# Replacements in a minibinder against a DNA repair methyltransferase

The target is methylated-DNA--[protein]-cysteine S-methyltransferase from a Calditrichota bacterium: MAGCTENFWVTECKKQLREYFSGERKQFELPLRPSGTAFQRRVWQLLQTIPCGQTTTYGKIAEELGDKKVVRAVGQANGSNPIAIIIPCHRVIGKNDMLIGYGGGLWRKEWLLRHEGYLLI

The 72-residue binder starts as: SEEEEEEEFILNMLLSLIVGNAKNREELQRAGEELYDKLAKRYGKEEAEELFEDLKPDMEELYEIFFEKFNQ

The predicted pose of the binder on its target:
Amino acid sequence: MAGCTENFWVTECKKQLREYFSGERKQFELPLRPSGTAFQRRVWQLLQTIPCGQTTTYGKIAEELGDKKVVRAVGQANGSNPIAIIIPCHRVIGKNDMLIGYGGGLWRKEWLLRHEGYLLI
Amino acid sequence: SEEEEEEEFILNMLLSLIVGNAKNREELQRAGEELYDKLAKRYGKEEAEELFEDLKPDMEELYEIFFEKFNQ
């Protein structure tokens, strides 16, 4: 009988998500391959470098891409993130700590940032 | 390996369908239908039916892990 073994990565994903929500995991270690344009994939890759409990801005991501003129496109790519939470698009904020834009709704973004310790109240 | 690549493909397909997209039971139902369709296109109907039944509990568990925290 073939196929008695569970998918290793699906099992790891469930484990890591539970650890994240319990507060014991700060970083995901999963083989992610999100589909998108080359630009989108570069943005999503940069998002994965933002540590838990920290944030960056759309402008800083544009600078890291080498082109300050792509801030709007960065925001669009961030909002098109196909793998929420694990690719931490919630860690990108607007100028002056403004919480703007999140596909799951602003209250989910606030919840995640509080869970991670960035927002205290 | 081919088995490792298949496991990564399945992981990413589930993540794209569930995490961040299925916000309620109705969207989860549609994600399940899309999962079956994608499996059938890749593997054919017979294998897709078997894989879908194996993956359905995982899909539901991923949804519950994600959704439970936001409903508290």
């Amino acid at each position: 009988m073939a196929g008695c073994t569970e998918n290793f990565w699906v099992t790891e994903c469930k484990k890591q998500l539970r650890e994240y929500f319990s507060g014991e995991r700060k970083q995901f270690e999963l083989p992610l391959r999100p589909s998108g344009t080359a630009f989108q994939r570069r943005v999503w890759q940069l998002l994965q470098t933002i540590p838990c409990g920290q944030t960056t801005t759309y402008g800083k991501i544009a600078e890291e891409l080498g082109d300050k003129k792509v801030v709007r496109a960065v925001g669009q790519a961030n909002g098109s993130n196909p793998i929420a939470i694990i690719i931490p698009c919630h860690r990108v904020i607007g100028k002056n700590d403004m919480l703007i834009g999140y596909g799951g709704g602003l209250w989910r973004k606030e919840w995640l940032l509080r869970h991670e310790g960035y927002l205290l109240i | 390996s081919e088995e490792e690549e298949e496991e990564e493909f399945i992981l990413n397909m589930l993540l794209s369908l569930i995490v961040g997209n299925a916000k309620n039971r109705e969207e989860l139902q549609r994600a399940g239908e899309e999962l079956y369709d994608k499996l059938a296109k890749r593997y054919g109907k017979e294998e897709a039916e078997e894989l879908f039944e194996d993956l359905k509990p995982d899909m539901e568990e991923l949804y519950e892990i994600f959704f439970e925290k936001f409903n508290q």

The target site spans a helix running through Trp9, Lys14 and Phe21, loops around Pro31 and Ile83, and another helix bearing Trp107 and Trp111. The binder meets it mainly with its first and third helices.

All structures and effects here come from a structural model: they are plausible predictions, untested by experiment. Each trial alters the parent sequence, the best binder so far, and is judged against it.

## Glu7 to Arg, Leu15 to Lys, Leu62 to Arg, Ile65 to Tyr

Glu7 hydrogen-bonds to target Asn7, Leu15 nestles against target Cys13, Ile83 and Ile86, and Leu62 and Ile65 meet target Lys14. How do these replacements fare?

They are predicted to impair binding severely, and no reliable pose emerges. Burying charge in place of the leucines is a plausible cause.

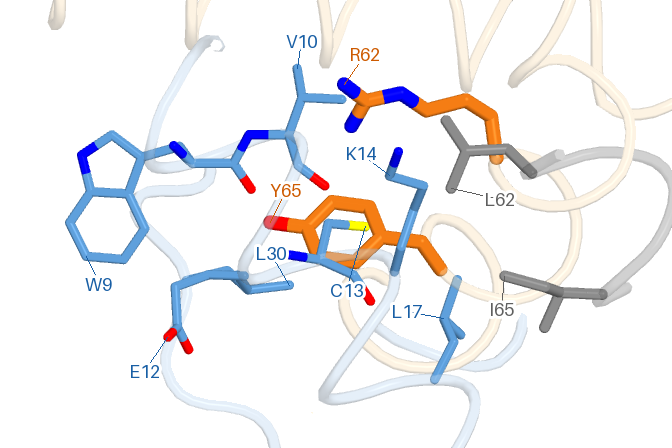
Ile65 to Tyr and Leu62 to Arg, overlaid on the parent's pose near target Lys14, with old side chains gray, new ones orange and target residues blue. The close-ups each come from a single predicted structure, whose polar contacts are dashed; a bond that most other predictions lack is treated as absent in the text.

## Glu8 to Phe, Asp58 to Glu

Glu8 forms a salt bridge with target Arg33, and Asp58 with target Lys14. What follows when both change?

Predicted binding holds steady, and the parent sequence stays. Phe8 lies against target Trp9, Pro31 and Arg33. Glu58 keeps its bridge and binder Glu5 takes over the other, which may explain the even result.

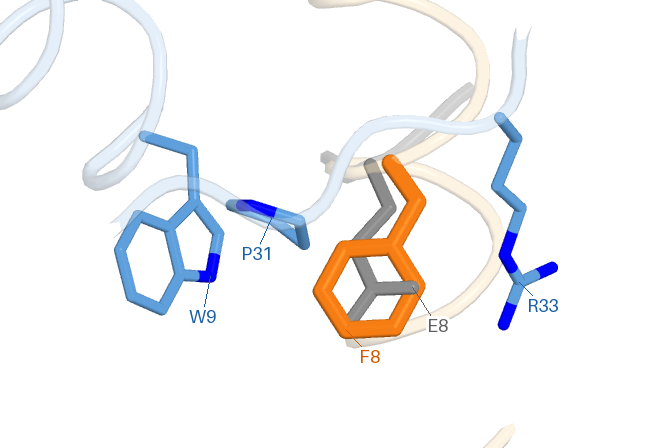
Glu8 to Phe, beside target Trp9, Pro31 and Arg33.

## Glu8 to Ile, Val19 to Leu

Glu8 also touches target Pro31, while Val19, in a binder loop, meets target Ile83 and Ala84. What does more hydrocarbon do here?

It is predicted to improve binding, and this variant becomes the parent sequence. Both residues keep their partners, Ile8 adds target Trp9, and binder Glu4 and Glu5 bond to target Trp9 and Arg33 respectively. Better nonpolar packing may help, though neither replacement can take sole credit.

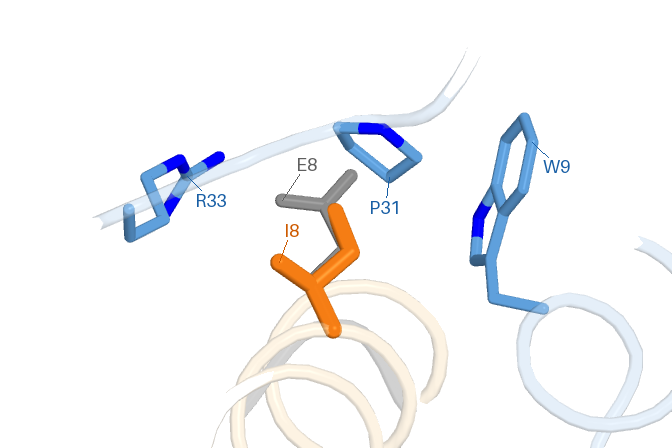
Glu8 to Ile, beside target Trp9, Pro31 and Arg33.

## Leu19 to Lys, Leu62 to Phe

Leu19 covers target Ile83 and Ala84, and Leu62 rests on target Lys14. How do a charge and a ring compare?

The pair is predicted to be tolerated but is not kept. Lys19 only grazes the target, while Phe62 adds target Val10, Cys13 and Leu17, so loss and gain may cancel.

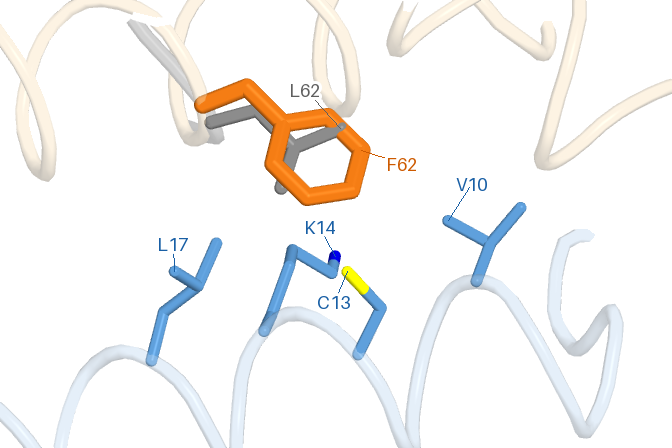
Leu62 to Phe, with target Val10, Cys13, Lys14 and Leu17.

## Leu15 to Lys, Glu61 to Gln, Leu62 to Met, Ile65 to Ala

Leu15 occupies a nonpolar patch, Glu61 bridges to target Lys14 and Arg18, and Leu62 and Ile65 line that target helix. What happens when all four change?

A far weaker binder is expected, with no dependable pose. Lysine again faces hydrophobic surroundings, and alanine probably gives up packing.

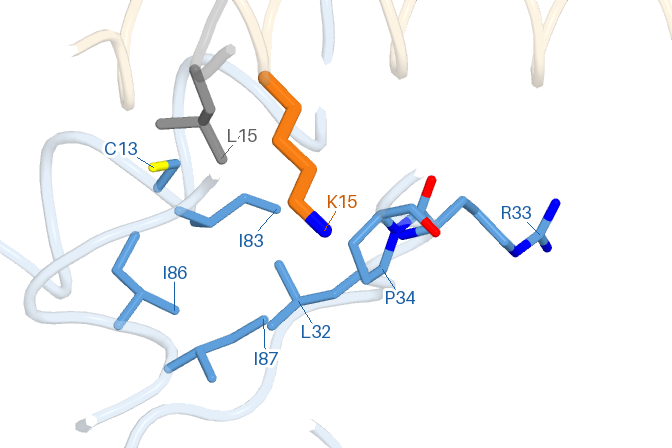
Leu15 to Lys, overlaid on the parent's pose near target Cys13, Ile83 and Ile86.

## Asn12 to Gln, Leu62 to Val

Asn12, in the binder's first helix, hydrogen-bonds to the backbone of target Pro31 and Arg33, and Leu62 touches target Lys14. Do conservative replacements matter?

These are predicted to be highly damaging. Gln12 loses target Pro31 and Leu32, while Val62 keeps its partner. Glutamine's extra methylene may misplace the amide, although the smaller valine could contribute.

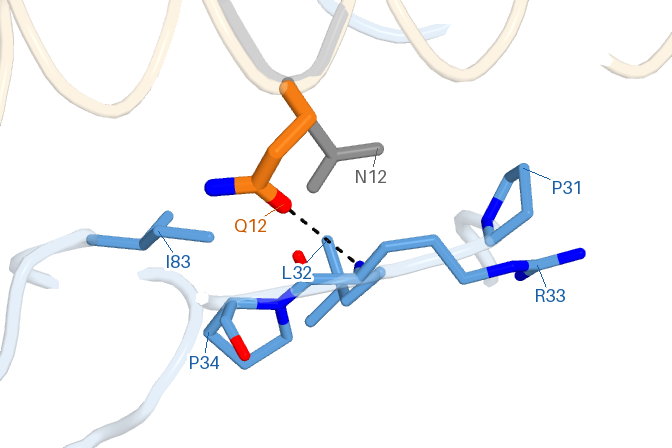
Asn12 to Gln, along target Pro31 through Pro34.

## Lys23 to His, Phe66 to Val

Lys23, in a binder loop, has no lasting partner, and Phe66 contacts target Leu17 and Ile85. What is the effect of replacing them?

The variant is expected to be a stronger binder and becomes the parent sequence. His23 reaches target Arg108, Val66 meets target Leu17 and Phe21, and binder Gly20 forms a backbone hydrogen bond with target Pro82. The pair may seat the loop better.

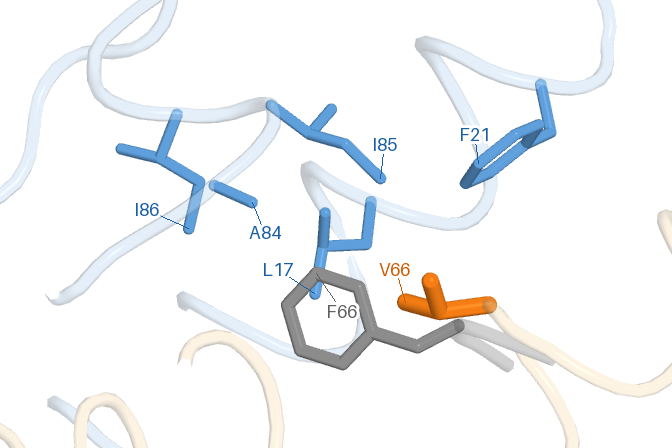
Phe66 to Val, near target Leu17, Phe21 and Ile85.

## Ser16 to Arg, Glu50 to Gln

Ser16 brushes target Pro82, and Glu50 touches target Met1. Does a more positive charge make a difference?

Predicted binding hardly moves, and neither replacement is kept. Arg16 still just brushes the target and Gln50 has no stable contact, suggesting peripheral positions.

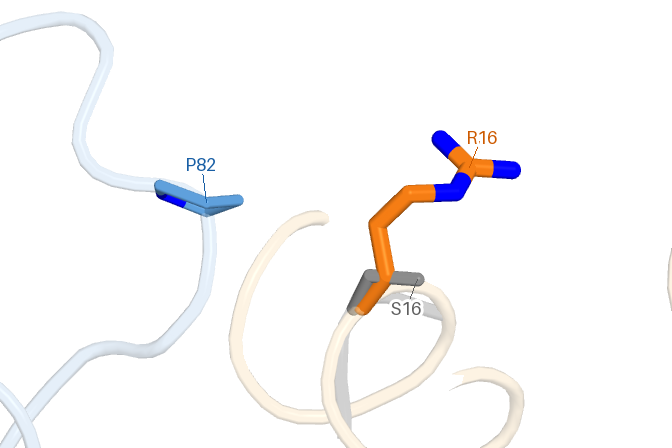
Ser16 to Arg, beside target Pro82.

## Glu7 to Gln, Asn21 to Arg, Lys69 to Gly, Phe70 to Tyr

Glu7 meets target Asn7, Asn21 has no steady partner, and Lys69 and Phe70 lean on target Trp111. What does this combination do?

It is predicted to be advantageous, and all four replacements enter the parent sequence. Tyr70 lies against target Trp107, Arg108, Trp111 and Leu112, with a backbone hydrogen bond to Trp111. Gly69 gives up most contact, while Gln7 and Arg21 behave like their predecessors. The third helix's end may fit better, but no replacement is isolated.

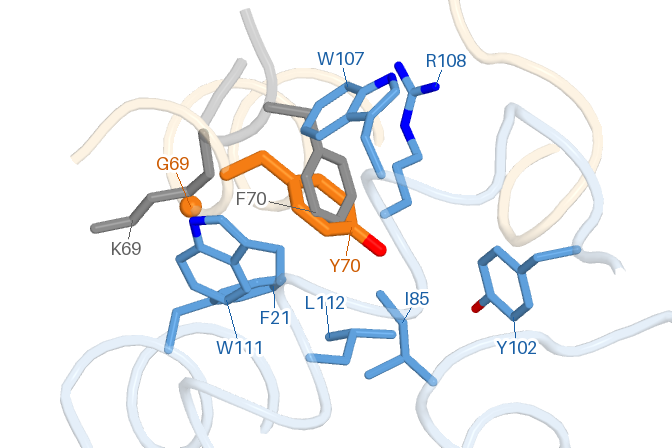
Phe70 to Tyr and Lys69 to Gly, near target Phe21, Trp107 and Trp111.

## Leu15 to Met, Gln72 to Phe

Leu15 contacts target Ile83 and Ile86, and Gln72 bonds to the backbone of target Phe21. How do these nonpolar alternatives fare?

They are predicted to be tolerated, without displacing the parent sequence. Met15 meets target Cys13, Leu32 and Ile83, probably preserving hydrophobic cover. Phe72 loses the terminal bond at little apparent cost.

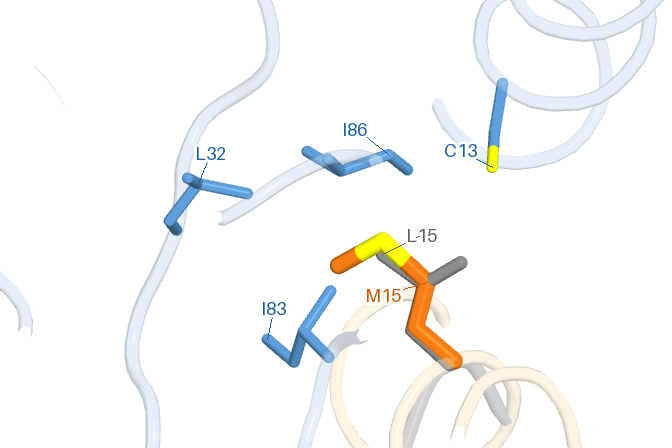
Leu15 to Met, among target Cys13, Leu32, Ile83 and Ile86.

## Asp58 to Trp, Val66 to Phe

Asp58 pairs with target Lys14, and Val66 touches target Phe21 and Ile85. What does aromatic bulk do?

It is predicted to impair binding. Trp58 reaches target Cys4, Asn7 and Val10 but forfeits the salt bridge, and Phe66 retains only target Ile85. Either loss could be responsible.

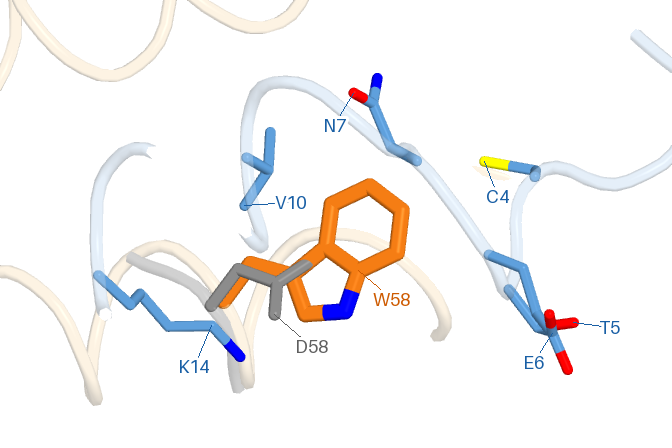
Asp58 to Trp, near target Cys4, Asn7, Val10 and Lys14.

## Leu11 to Met, Asn12 to Ile, Leu15 to Trp, Ser16 to Met

Leu11 sits among target Trp9, Val10, Cys13 and Pro31, while Asn12, Leu15 and Ser16 face the target loops. What comes of a greasier first helix?

Binding is predicted to be greatly impaired. Met11 keeps its partners, Trp15 spreads to target Leu30 and Leu32, and Met16 meets target Pro82. Ile12, however, cannot make asparagine's hydrogen bonds, a loss that may outweigh the added packing.

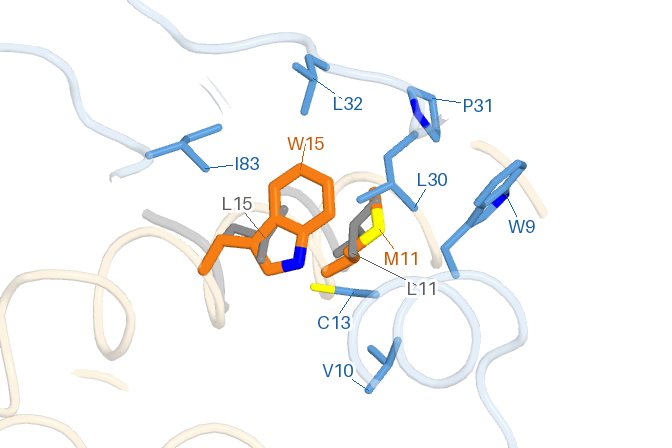
Leu15 to Trp and Leu11 to Met, near target Trp9, Cys13 and Leu32.

## Ser16 to Asn, Glu61 to Ala

Ser16 skims target Pro82 and Ile83, and Glu61 pairs with target Lys14 and Arg18. Where do these replacements leave binding?

About level, by prediction, so the parent sequence stands. Asn16 bonds to the backbone of target Ser35. Either this offsets the lost salt bridges, or they contribute little.

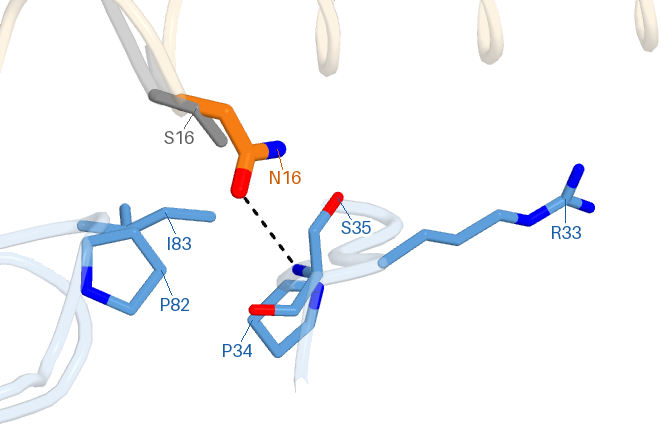
Ser16 to Asn, with target Ser35, Pro82 and Ile83.

## Leu11 to Val, Gln72 to Asp

Leu11 reaches from target Val10 to Pro31, and Gln72 bonds to target Phe21. What if both are shortened?

The change is predicted to be tolerated but is not adopted. Asp72 disengages, while Val11 loses only target Pro31, so its remaining packing apparently suffices.

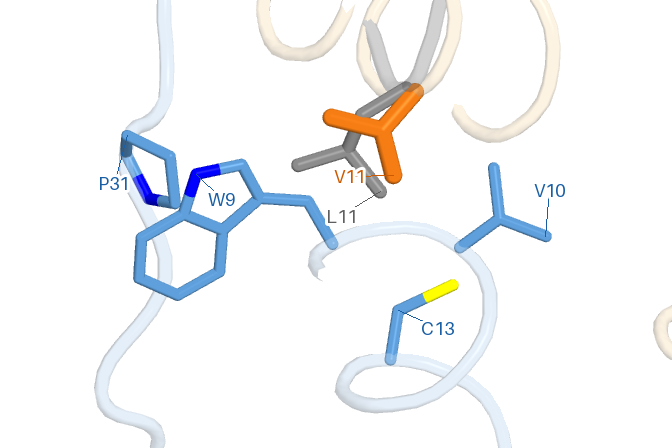
Leu11 to Val, with target Trp9, Val10, Cys13 and Pro31.

## Ile10 to Tyr, Ile65 to Gln

Ile10 grazes target Asn7 and Val10, and Ile65 lies across target Lys14, Leu17 and Arg18. How do more polar residues compare?

A weaker binder is expected. Tyr10 rests on target Val10. Gln65 bonds to the backbone of target Lys14 but leaves its other partners, and binder Glu61 loses its bridge to target Arg18. The new bond probably cannot repay those losses.

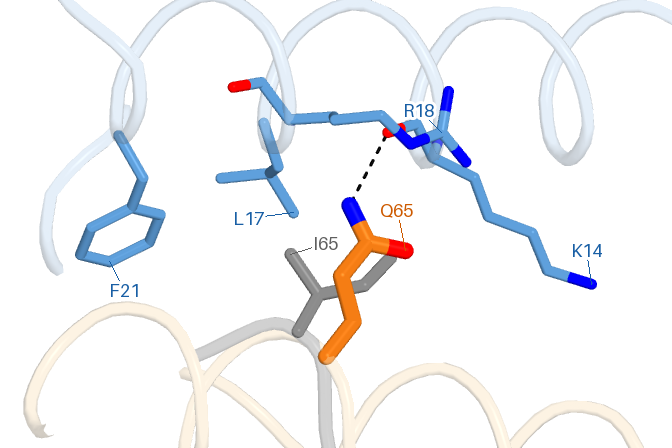
Ile65 to Gln, facing target Lys14, Leu17 and Arg18.

## Ile10 to Asp, Leu11 to Tyr, Leu62 to Phe, Tyr70 to Met

Ile10 sits at the rim, Leu11 and Leu62 share target Cys13, and Tyr70 lies against target Trp111. What does this set do?

It is predicted to be very damaging. Asp10 stays marginal and the other three keep or extend their contacts, which leaves the result poorly explained. Crowding by the new rings is possible, since binder Ile8, Leu14 and Gln72 lose contacts.

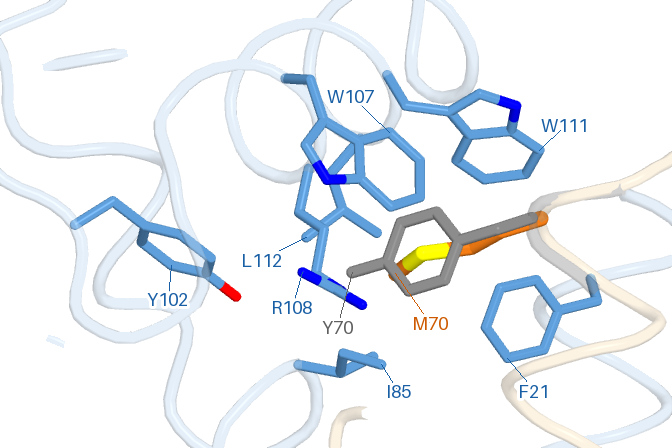
Tyr70 to Met, near target Phe21, Trp107 and Trp111.

## Asn12 to Gln, Ser16 to Asp, Leu19 to Ala, Ile65 to Met

Asn12 bonds to target Pro31 and Arg33, Ser16 and Leu19 adjoin target Ile83, and Ile65 covers target Leu17. How does this variant fare?

It is expected to be a much weaker binder. Gln12 again misses target Pro31, and Ala19 trades target Ile83, Ala84 and Ile86 for Pro82. Asp16 remains peripheral and Met65 keeps its partners, so a looser hold on the target loops is a likely cause.

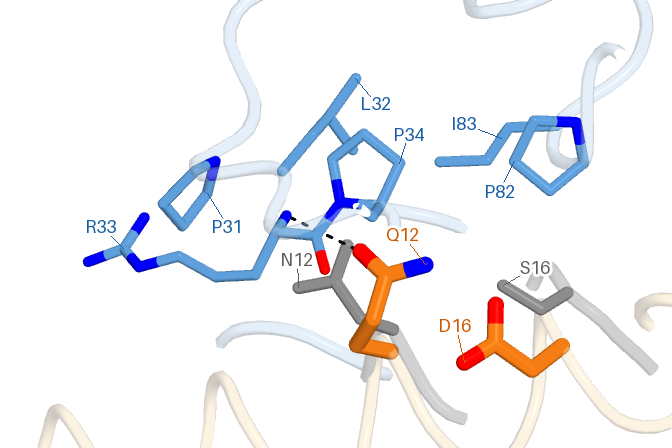
Asn12 to Gln and Ser16 to Asp, near target Pro31, Arg33 and Pro82.

## Leu11 to Met, Leu14 to Lys, Leu62 to Phe, Ile65 to Lys

Binder Leu11 and Leu14 share target Val10, while Leu62 and Ile65 share target Lys14. What happens when lysines join this face?

The set is predicted to impair binding sharply. The pose shifts: Met11 adds target Leu30, binder Lys14 stays on target Val10, Phe62 takes over Ile65's former partners, and Lys65 touches only target Phe21. Repulsion from target Lys14 and Arg18 may contribute.

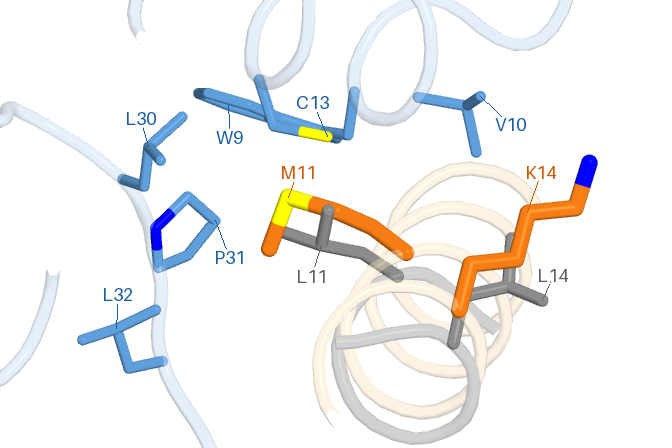
Binder Leu11 to Met and Leu14 to Lys, near target Trp9, Val10 and Leu30.

## The resulting design

The best design overall is: SEEEEEQIFILNMLLSLILGRAHNREELQRAGEELYDKLAKRYGKEEAEELFEDLKPDMEELYEIVFEGYNQ

It carries Glu7 to Gln, Glu8 to Ile, Val19 to Leu, Asn21 to Arg, Lys23 to His, Phe66 to Val, Lys69 to Gly and Phe70 to Tyr, and is expected to be a far stronger binder than the start.

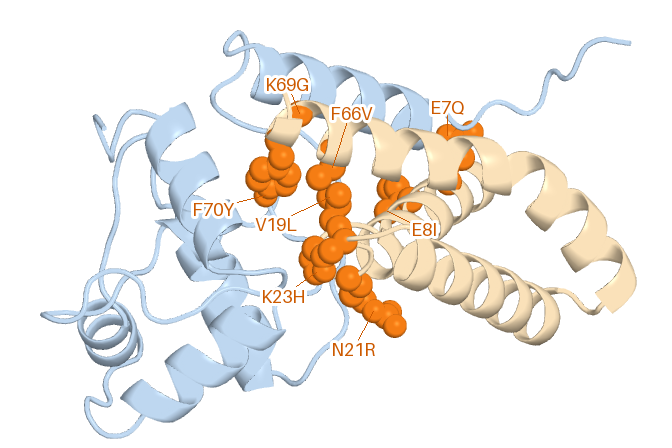
The final complex, with the target pale blue, the binder pale orange and side chains that differ from the start as orange spheres.

## What this target wants

The predictions favor a largely aliphatic binder face around one precise polar contact, Asn12 against the backbone of target Pro31 and Arg33. Binder Ile8, Leu11, Leu15 and Leu19 cover the neighboring nonpolar surface, while Leu62, Ile65 and Val66 follow the target helix toward Phe21. Binder His23 and Tyr70 extend the interface around target Arg108, and an acid at binder position 58 suits target Lys14. Binder positions 16 and 72 appear permissive.

Because replacements come in groups, individual roles remain inferences. Still, the predictions argue against replacing Asn12 or Ile65, placing lysine at position 15, and adding bulk at the expense of well-placed polar bonds.